# Designing a nanobody against a Paraclostridium PRD domain

The starting design is a 124-residue nanobody whose three binding loops, CDR1, CDR2 and CDR3, rest on a largely helical surface of a PRD domain-containing protein from Paraclostridium. Every structure and binding outcome here is computed, and none is measured.

Target sequence: MDIRLATLHQAGIIDKQTLLYLRNIVIKLKGIGIEENSDDMQRMITHFAMAISRQQKCEVAYEMEDFLYEEVKKDKYYKESLRLWEDIQIDIPIEFSENEKKFMILHLCTLINNK

Starting nanobody: EVQLVESGGGLVRAGGSLRLSCAASLRTSGIFIDAMGWFRQDPGKEREFVAAILTFRNITSYPDSVKGRFTISKDNARNAVYLQMNNLKPEDTAVYYCAVAGILSRSAEKYAYWGQGTQVTVSS

The two are predicted to dock like this:
Amino acid sequence: MDIRLATLHQAGIIDKQTLLYLRNIVIKLKGIGIEENSDDMQRMITHFAMAISRQQKCEVAYEMEDFLYEEVKKDKYYKESLRLWEDIQIDIPIEFSENEKKFMILHLCTLINNK
Amino acid sequence: EVQLVESGGGLVRAGGSLRLSCAASLRTSGIFIDAMGWFRQDPGKEREFVAAILTFRNITSYPDSVKGRFTISKDNARNAVYLQMNNLKPEDTAVYYCAVAGILSRSAEKYAYWGQGTQVTVSS
């Protein structure tokens, strides 16, 4: 995982502040029993890095279609995922749009389902 | 870059079944295909959504016209998706395209890479 984050920084995709923030998020998630080297973790961290970059550049992602978020809300870990996002977002260096939050909740649900 | 190869099309009588396959190949390791879908097109018409799946979750979507008859499934080890088509009707006759996107969507514009298509013909 650390090599992945360093590569994103070297490529100019994320700045140093974002790199340090995401390293701390990986440590936090590992501390609650989420596998650091899983495909789901790599997918989530890459998405998170790209989302922070979009917010810093005032870019928008495509809207998550309502049918998909309705499925996410039906997940048995949906409420746990919301609580995890609230904990993560306290130290985030940028404000997230509601649309970007929906994508993060999808990825957090996936991590929790597969831990 | 993603390359998509469809197979499994053909001629079938109404009420019959076909199974389409789509294999995706990636040139770069560490990249994931997050959503895969099937669209179909009659000559002179826009591509119509048929099925899609989020590859890292078992979340699927279908239009009413095929719901209950068509089933999309995935094999992540092979980066492949399948479309099981049952109780086929003449209206299902079309070229079927496999596509990939960064997010599960019913909209063709969200899909960045497309296969060449496979013909499905349903005779009455």

Residues are numbered sequentially along each chain, without an antibody numbering scheme, and all substitutions are in the binder.

In CDR1, Phe32 and Asp34 meet the target's Arg43. In CDR2, Phe56 lies against the target's Arg43, Leu106, His107 and Thr110, while the binder's Arg57 forms a salt bridge with target Asp75. CDR3 covers the target's Tyr62, Glu65, Phe67, Leu68 and Phe103.

Step 1. Problem: What do p.Thr28Asp, p.Gly30Leu and p.Ile103Val do to the starting design? Solution: Computed binding goes up, making this the running best. Leu30 keeps glycine's backbone hydrogen bond to target Arg4 and adds a side chain against target Thr7. The smaller Val103 trades the target's Leu68 for Tyr62 while staying on Phe103. Asp28 makes no lasting contact. Better packing is plausible, though no substitution is tested alone.

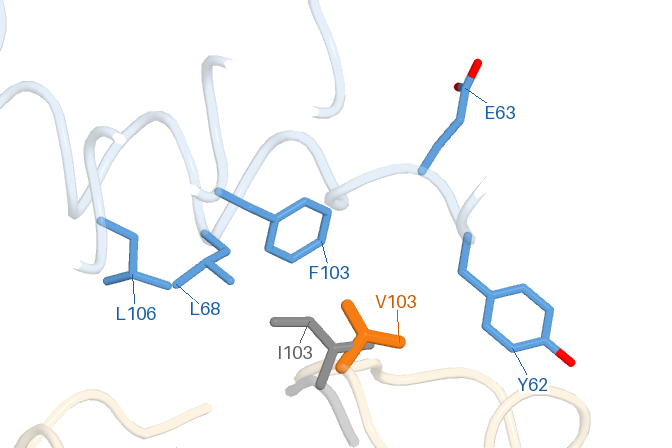
The p.Ile103Val site with target Tyr62, Leu68 and Phe103, showing the old side chain in gray, the new in orange and the target's residues in blue. Only one of the repeated predictions is pictured each time, with dashes for its possible hydrogen bonds; only those that persist from model to model count as bonds in the text.

Step 2. Problem: How does CDR3 take p.Leu104Tyr, p.Arg106Ile and p.Lys110Leu? Solution: The set is predicted to be harmful. Tyr104 loses leucine's contact with target Phe67, although Ile106 keeps the backbone hydrogen bond to target Glu65 and adds packing. Removing two positive charges near that glutamate may contribute.

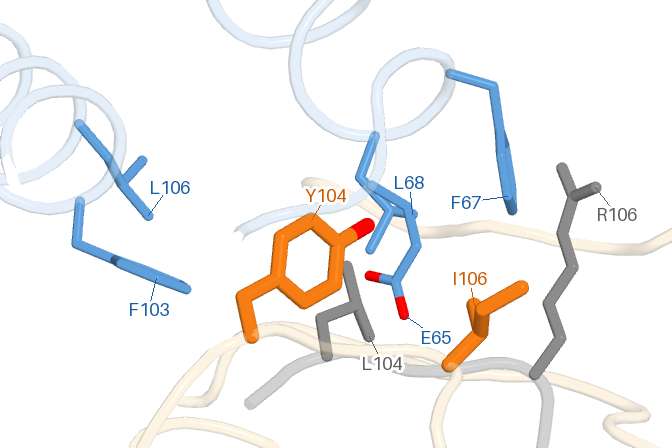
The p.Leu104Tyr and p.Arg106Ile sites with target Glu65, Phe67 and Leu68.

Step 3. Problem: What follows from p.Asp34Trp, p.Phe56Tyr and p.Ser107Arg? Solution: Computed binding drops sharply. Trp34 gives up the salt bridge to target Arg43, Tyr56 leaves the target's Leu106 and His107, and CDR1 loses backbone hydrogen bonds. The added bulk may displace the loops, outweighing a new salt bridge from Arg107 to target Glu65.

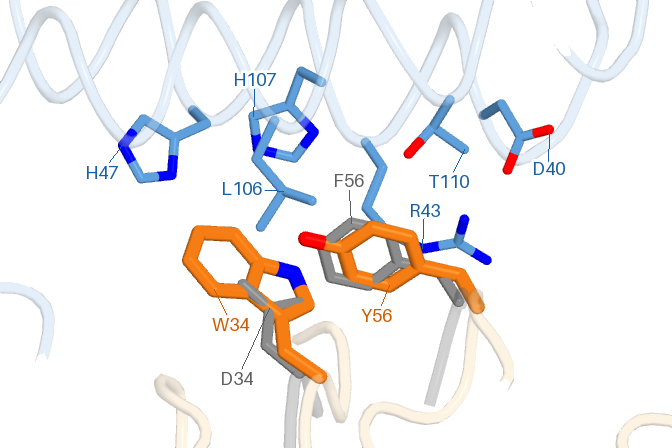
The p.Phe56Tyr and p.Asp34Trp sites with target Arg43, His47 and His107.

Step 4. Problem: What happens with p.Leu30Gly, p.Phe56Tyr and p.Ile59Lys? Solution: Predicted binding falls steeply, and no reliable arrangement of the complex emerges. Possible causes include removing the side chain that touched target Thr7 and putting a charge where Ile59 met target Leu68.

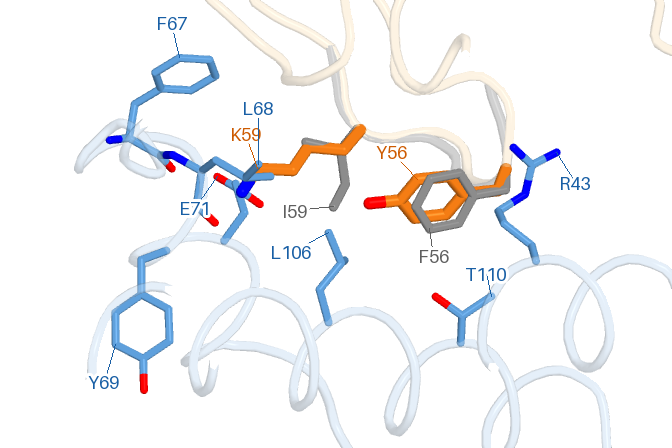
The p.Phe56Tyr and p.Ile59Lys variant laid onto the earlier design's pose, with target Arg43, Leu68 and Glu71.

Step 5. Problem: How do p.Asp34Glu, p.Phe56Tyr and p.Arg57Tyr fare? Solution: Computed binding goes down. Tyr56 keeps phenylalanine's contacts this time, but the longer Glu34 no longer pairs with target Arg43, and Tyr57 offers target Asp75 only a neutral hydrogen bond. The lost charge pairs are a reasonable explanation.

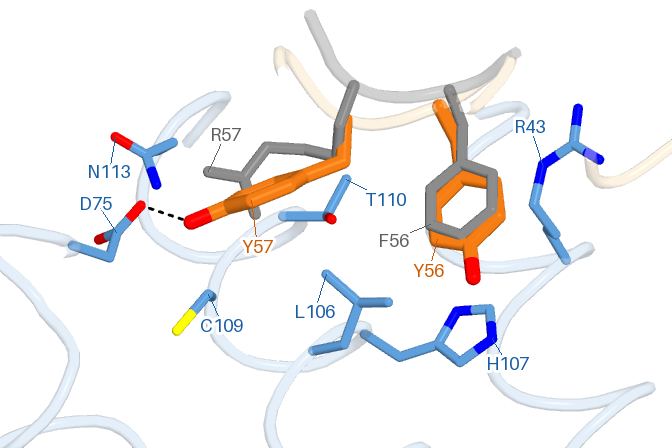
The p.Phe56Tyr and p.Arg57Tyr sites with target Arg43, Asp75 and Thr110.

Step 6. Problem: What comes of p.Phe32Leu, p.Leu54Met and p.Phe56Leu? Solution: They are predicted to be very harmful. Leu32 shifts to target Thr46, and Met54 stays on target Leu106. Leu56 holds target Arg43 but loses Leu106, His107 and Thr110, suggesting that leucine cannot span the surface the ring covered.

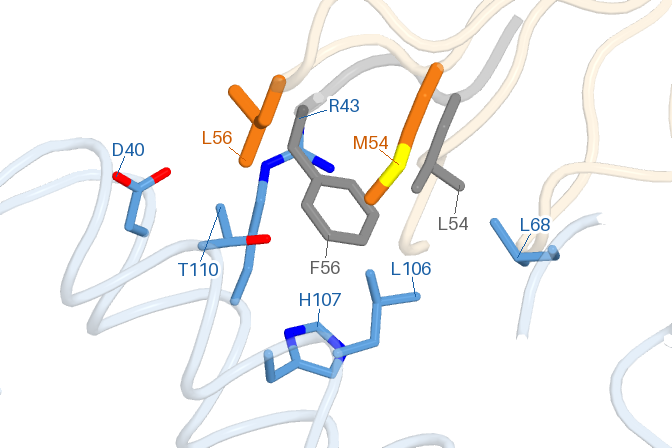
The p.Phe56Leu and p.Leu54Met sites with target Arg43, Leu106, His107 and Thr110.

Step 7. Problem: What if CDR2 receives p.Leu54Phe, p.Phe56Leu and p.Ser61Arg? Solution: Computed binding plunges, leaving the nanobody's placement uncertain. A ring at position 54, beside target Leu106, does not appear to replace the one at 56, though the long, charged Arg61 could also be responsible.

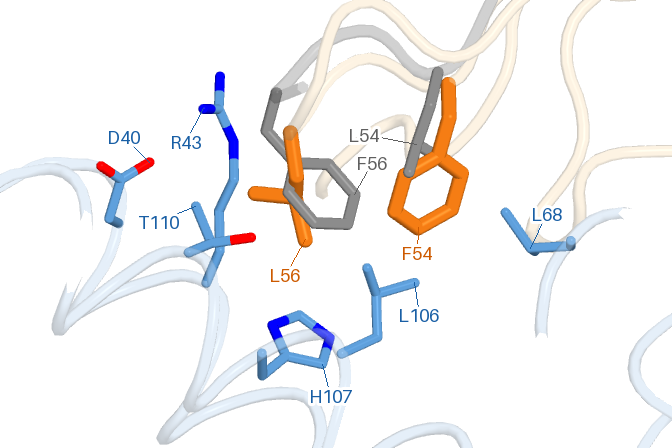
The p.Phe56Leu and p.Leu54Phe sites with target Leu68, Leu106 and His107.

Step 8. Problem: Where do p.Leu54Ile and p.Ser105Glu lead? Solution: Predicted binding weakens. Ile54 moves from the target's Leu106 to Leu68. Ser105 hydrogen-bonded to target Glu65, whereas Glu105 puts a like charge beside it. Repulsion is a likely cost, even though the binder's Arg106 gains a salt bridge to that glutamate.

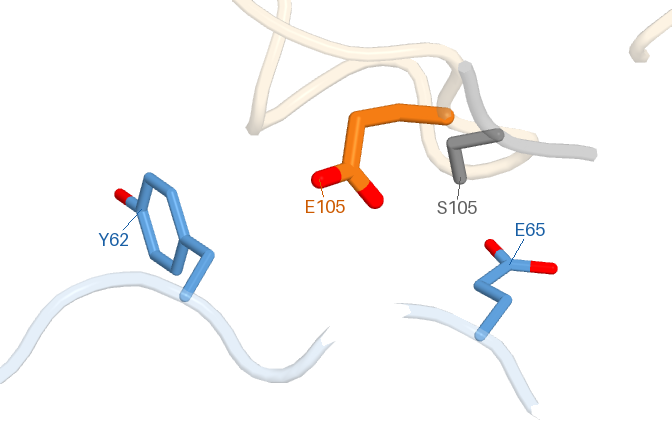
The p.Ser105Glu site with target Tyr62 and Glu65.

Step 9. Problem: What is the effect of p.Phe32Tyr, p.Thr55Asp and p.Arg57Gln? Solution: Computed binding goes far down, with no trustworthy pose to inspect. Glutamine cannot reproduce Arg57's salt bridge to target Asp75, but the new hydroxyl at 32 or charge at 55, both near target Arg43, may also matter.

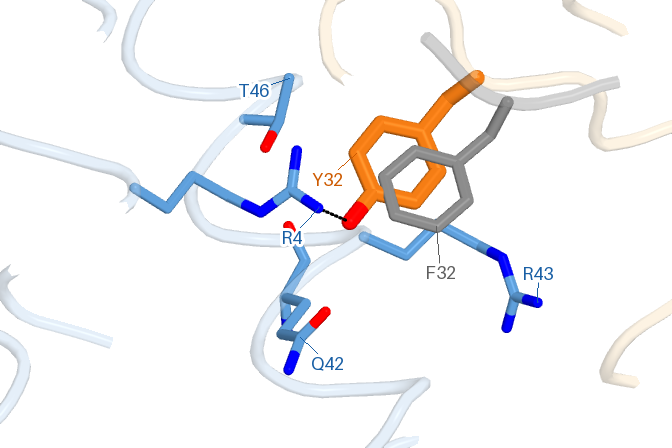
The p.Phe32Tyr site with target Arg4, Gln42, Arg43 and Thr46.

Step 10. Problem: How does the design respond to p.Ser29Arg, p.Ser105Asp and p.Ser107Gly? Solution: The predicted harm is large, and the modelled complex becomes unreliable. Judging from the earlier contacts, Arg29 would sit near target Arg4 and Asp105 near target Glu65, so like charges may repel in both places.

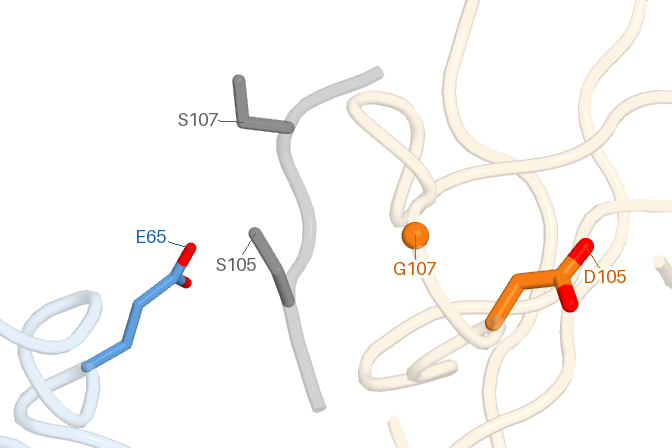
The p.Ser105Asp and p.Ser107Gly variant laid onto the earlier design's pose, with target Glu65.

Step 11. Problem: What do p.Arg57Met, p.Ala108Pro and p.Ala112Asp bring? Solution: Computed binding declines. Met57 still rests on target Thr110, but loses both the hydrogen bond to it and the salt bridge to target Asp75. Positions 108 and 112 stay clear of the target, which points to arginine's charged tip, although effects on CDR3's shape remain possible.

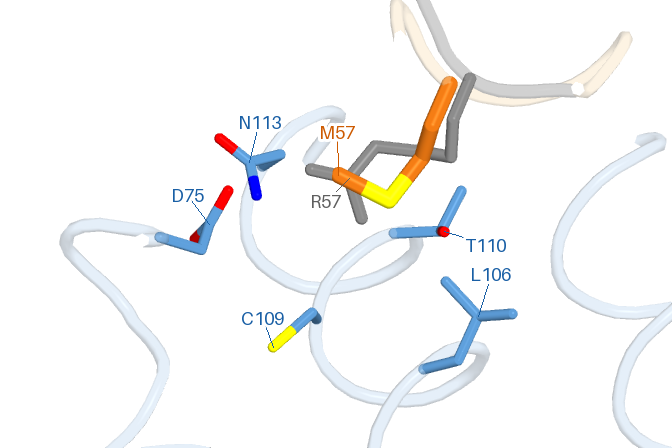
The p.Arg57Met site with target Asp75 and Thr110.

Step 12. Problem: How do p.Ser29Glu, p.Ser61Leu and p.Leu104Tyr work together? Solution: They are predicted to be strongly harmful. Glu29 takes over the backbone hydrogen bond to target Arg4 from Leu30, while Leu61 and Tyr104 keep their predecessors' contacts around target Phe67. These modest changes do not explain so large a drop.

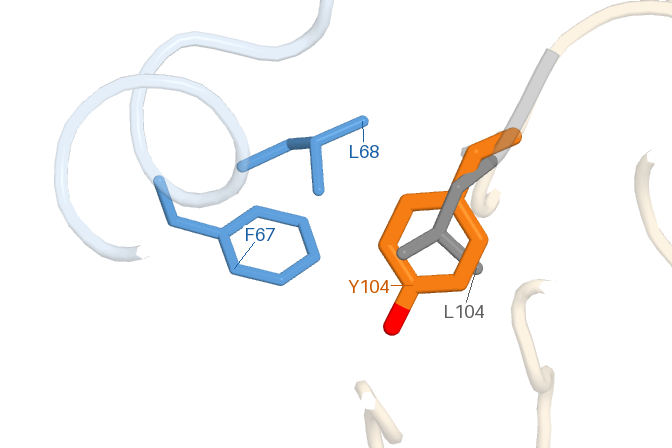
The p.Leu104Tyr site with target Phe67 and Leu68.

Step 13. Problem: What results from p.Phe32Lys, p.Asp34Tyr and p.Arg106Val? Solution: Computed binding goes down. Lys32 only grazes the target, abandoning phenylalanine's packing on Arg4, Gln42 and Arg43, perhaps because that area is already positive. Tyr34 swaps the salt bridge for a hydrogen bond to the backbone of target Arg43, and Val106 loses target Phe67.

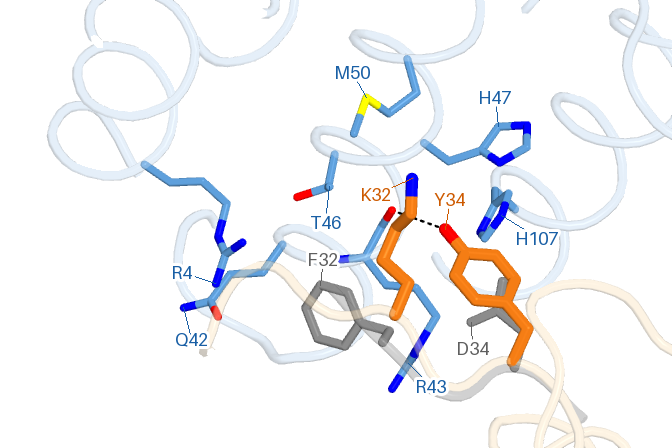
The p.Phe32Lys and p.Asp34Tyr sites with target Arg4, Arg43 and His107.

Step 14. Problem: What about the pair p.Phe32Tyr and p.Leu104Tyr? Solution: The pair is predicted to be harmful. Tyr32 adds a hydrogen bond to target Gln42, and Tyr104 stays on the target's Phe67 and Leu68. The binder's Lys110 leaves target Tyr62, but the contacts give no clear reason for the decline.

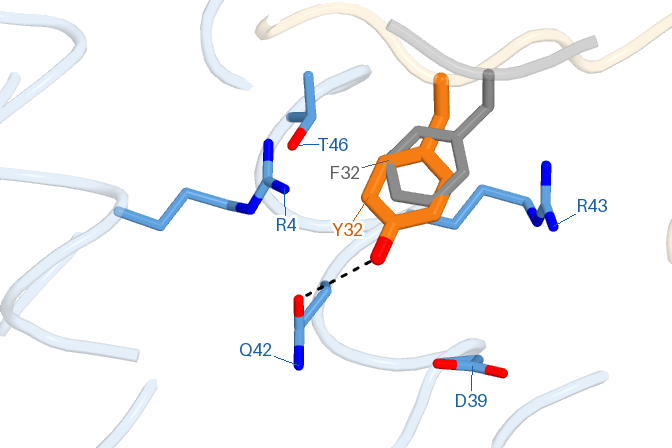
The p.Phe32Tyr site with target Arg4, Gln42, Arg43 and Thr46.

Step 15. Problem: What changes with p.Asp34Asn, p.Gly102Leu and p.Tyr111Trp? Solution: The set is predicted to be helpful and becomes the running best. Asn34 replaces the salt bridge with a hydrogen bond and packing on target Arg43, so charge here seems dispensable. Leu102 brings a nonpolar side chain onto target Tyr62, where glycine had no steady contact. Trp111 stays off the target. The credit cannot be divided among them.

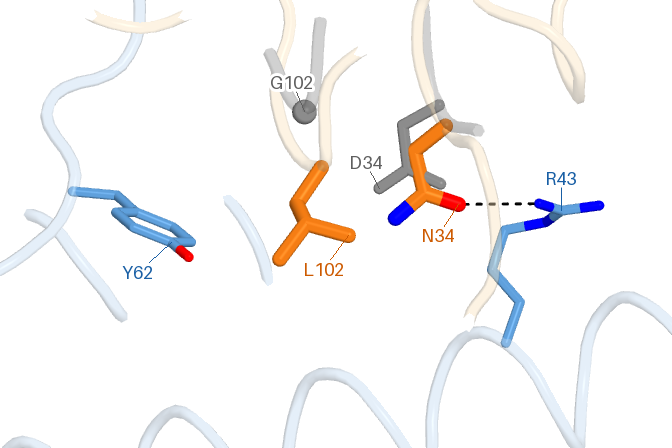
The p.Asp34Asn and p.Gly102Leu sites with target Arg43 and Tyr62.

Step 16. Problem: What do p.Phe56Leu and p.Ile59Leu do to this running best? Solution: Computed binding collapses, and no dependable pose is found. Losing the ring that spanned the target's Arg43 and Thr110 fits the earlier results, though reshaping position 59 beside target Leu68 may contribute.

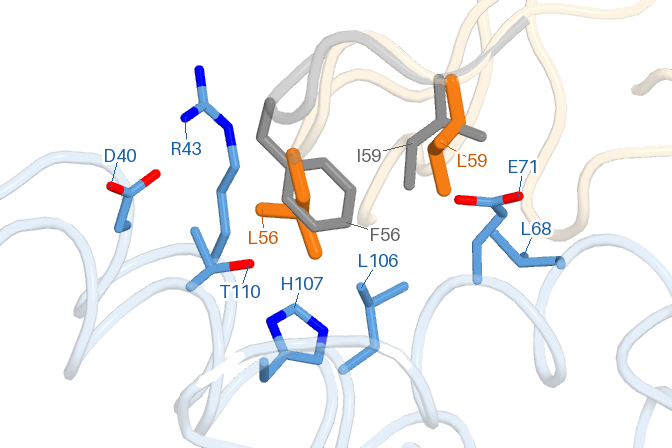
The p.Phe56Leu and p.Ile59Leu sites with target Arg43, Leu68 and Thr110.

Step 17. Problem: How do p.Phe32Leu and p.Ser61Asp fare? Solution: Computed binding goes up, and both carry forward. Leu32 leaves the target's Arg4 and Gln42 and reaches His47 and Met50, while Asn34 gains a hydrogen bond to target His47. Asp61 rests on target Phe67 as serine did. Leucine may nestle better along the helix here, so its poor showing in step 6 could reflect the accompanying substitutions.

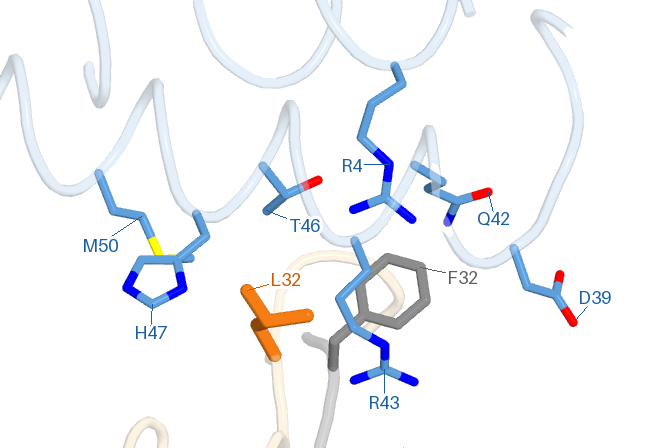
The p.Phe32Leu site with target Arg43, Thr46, His47 and Met50.

Step 18. Problem: What follows from p.Asp61Ile and p.Arg106Asn? Solution: Predicted binding falls heavily. Ile61 still touches target Phe67, but Asn106 loses the backbone hydrogen bond to target Glu65. Across the interface, Leu32 leaves target Met50 and Asn34 loses its bond to target His47, suggesting that the whole nanobody shifts.

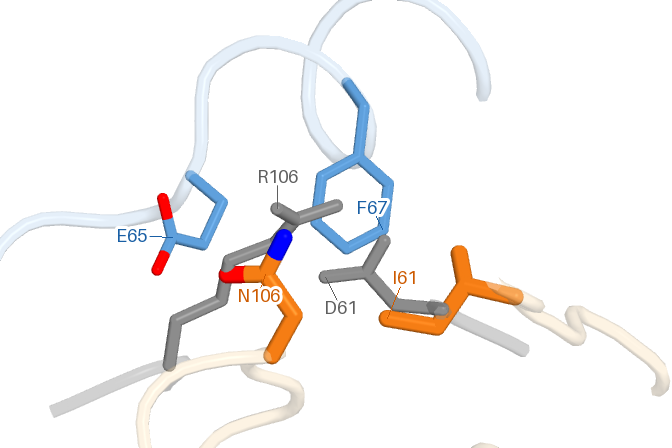
The p.Asp61Ile and p.Arg106Asn sites with target Glu65 and Phe67.

The overall best is the design from step 17, with a confidently modelled interface and far better computed binding than the start. It carries p.Thr28Asp, p.Gly30Leu, p.Phe32Leu, p.Asp34Asn, p.Ser61Asp, p.Gly102Leu, p.Ile103Val and p.Tyr111Trp.

Final nanobody: EVQLVESGGGLVRAGGSLRLSCAASLRDSLILINAMGWFRQDPGKEREFVAAILTFRNITDYPDSVKGRFTISKDNARNAVYLQMNNLKPEDTAVYYCAVALVLSRSAEKWAYWGQGTQVTVSS

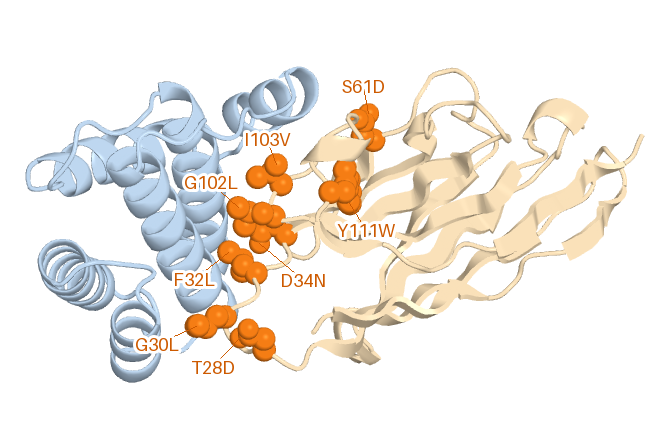
The whole final complex, with the target in pale blue, the binder in pale orange and side chains that differ from the start as orange spheres.

What does this target want? Because substitutions always came in groups, each preference is an inference. In CDR2, the predictions favor Phe56 across the target's Arg43, Leu106, His107 and Thr110, and Arg57 paired with target Asp75. Every variant that replaces either fares worse. They also favor keeping Leu54 and Ile59 by target Leu68, and a small polar residue at 61.

In CDR1, they favor Leu30 on the target's Thr7 and Leu8, Leu32 along the helix from target Arg43 to Met50, and a compact polar Asn34 bonding to the target's Arg43 and His47. In CDR3, they favor aliphatic side chains at 102 to 104 against the target's Tyr62, Phe67 and Phe103, with Ser105 and Arg106 kept near target Glu65.

The predictions argue against acids at binder position 105, bulky rings at 34, lysine at 32, and tyrosine at 32, 56 or 104, even where the larger side chain seems to keep or add contacts.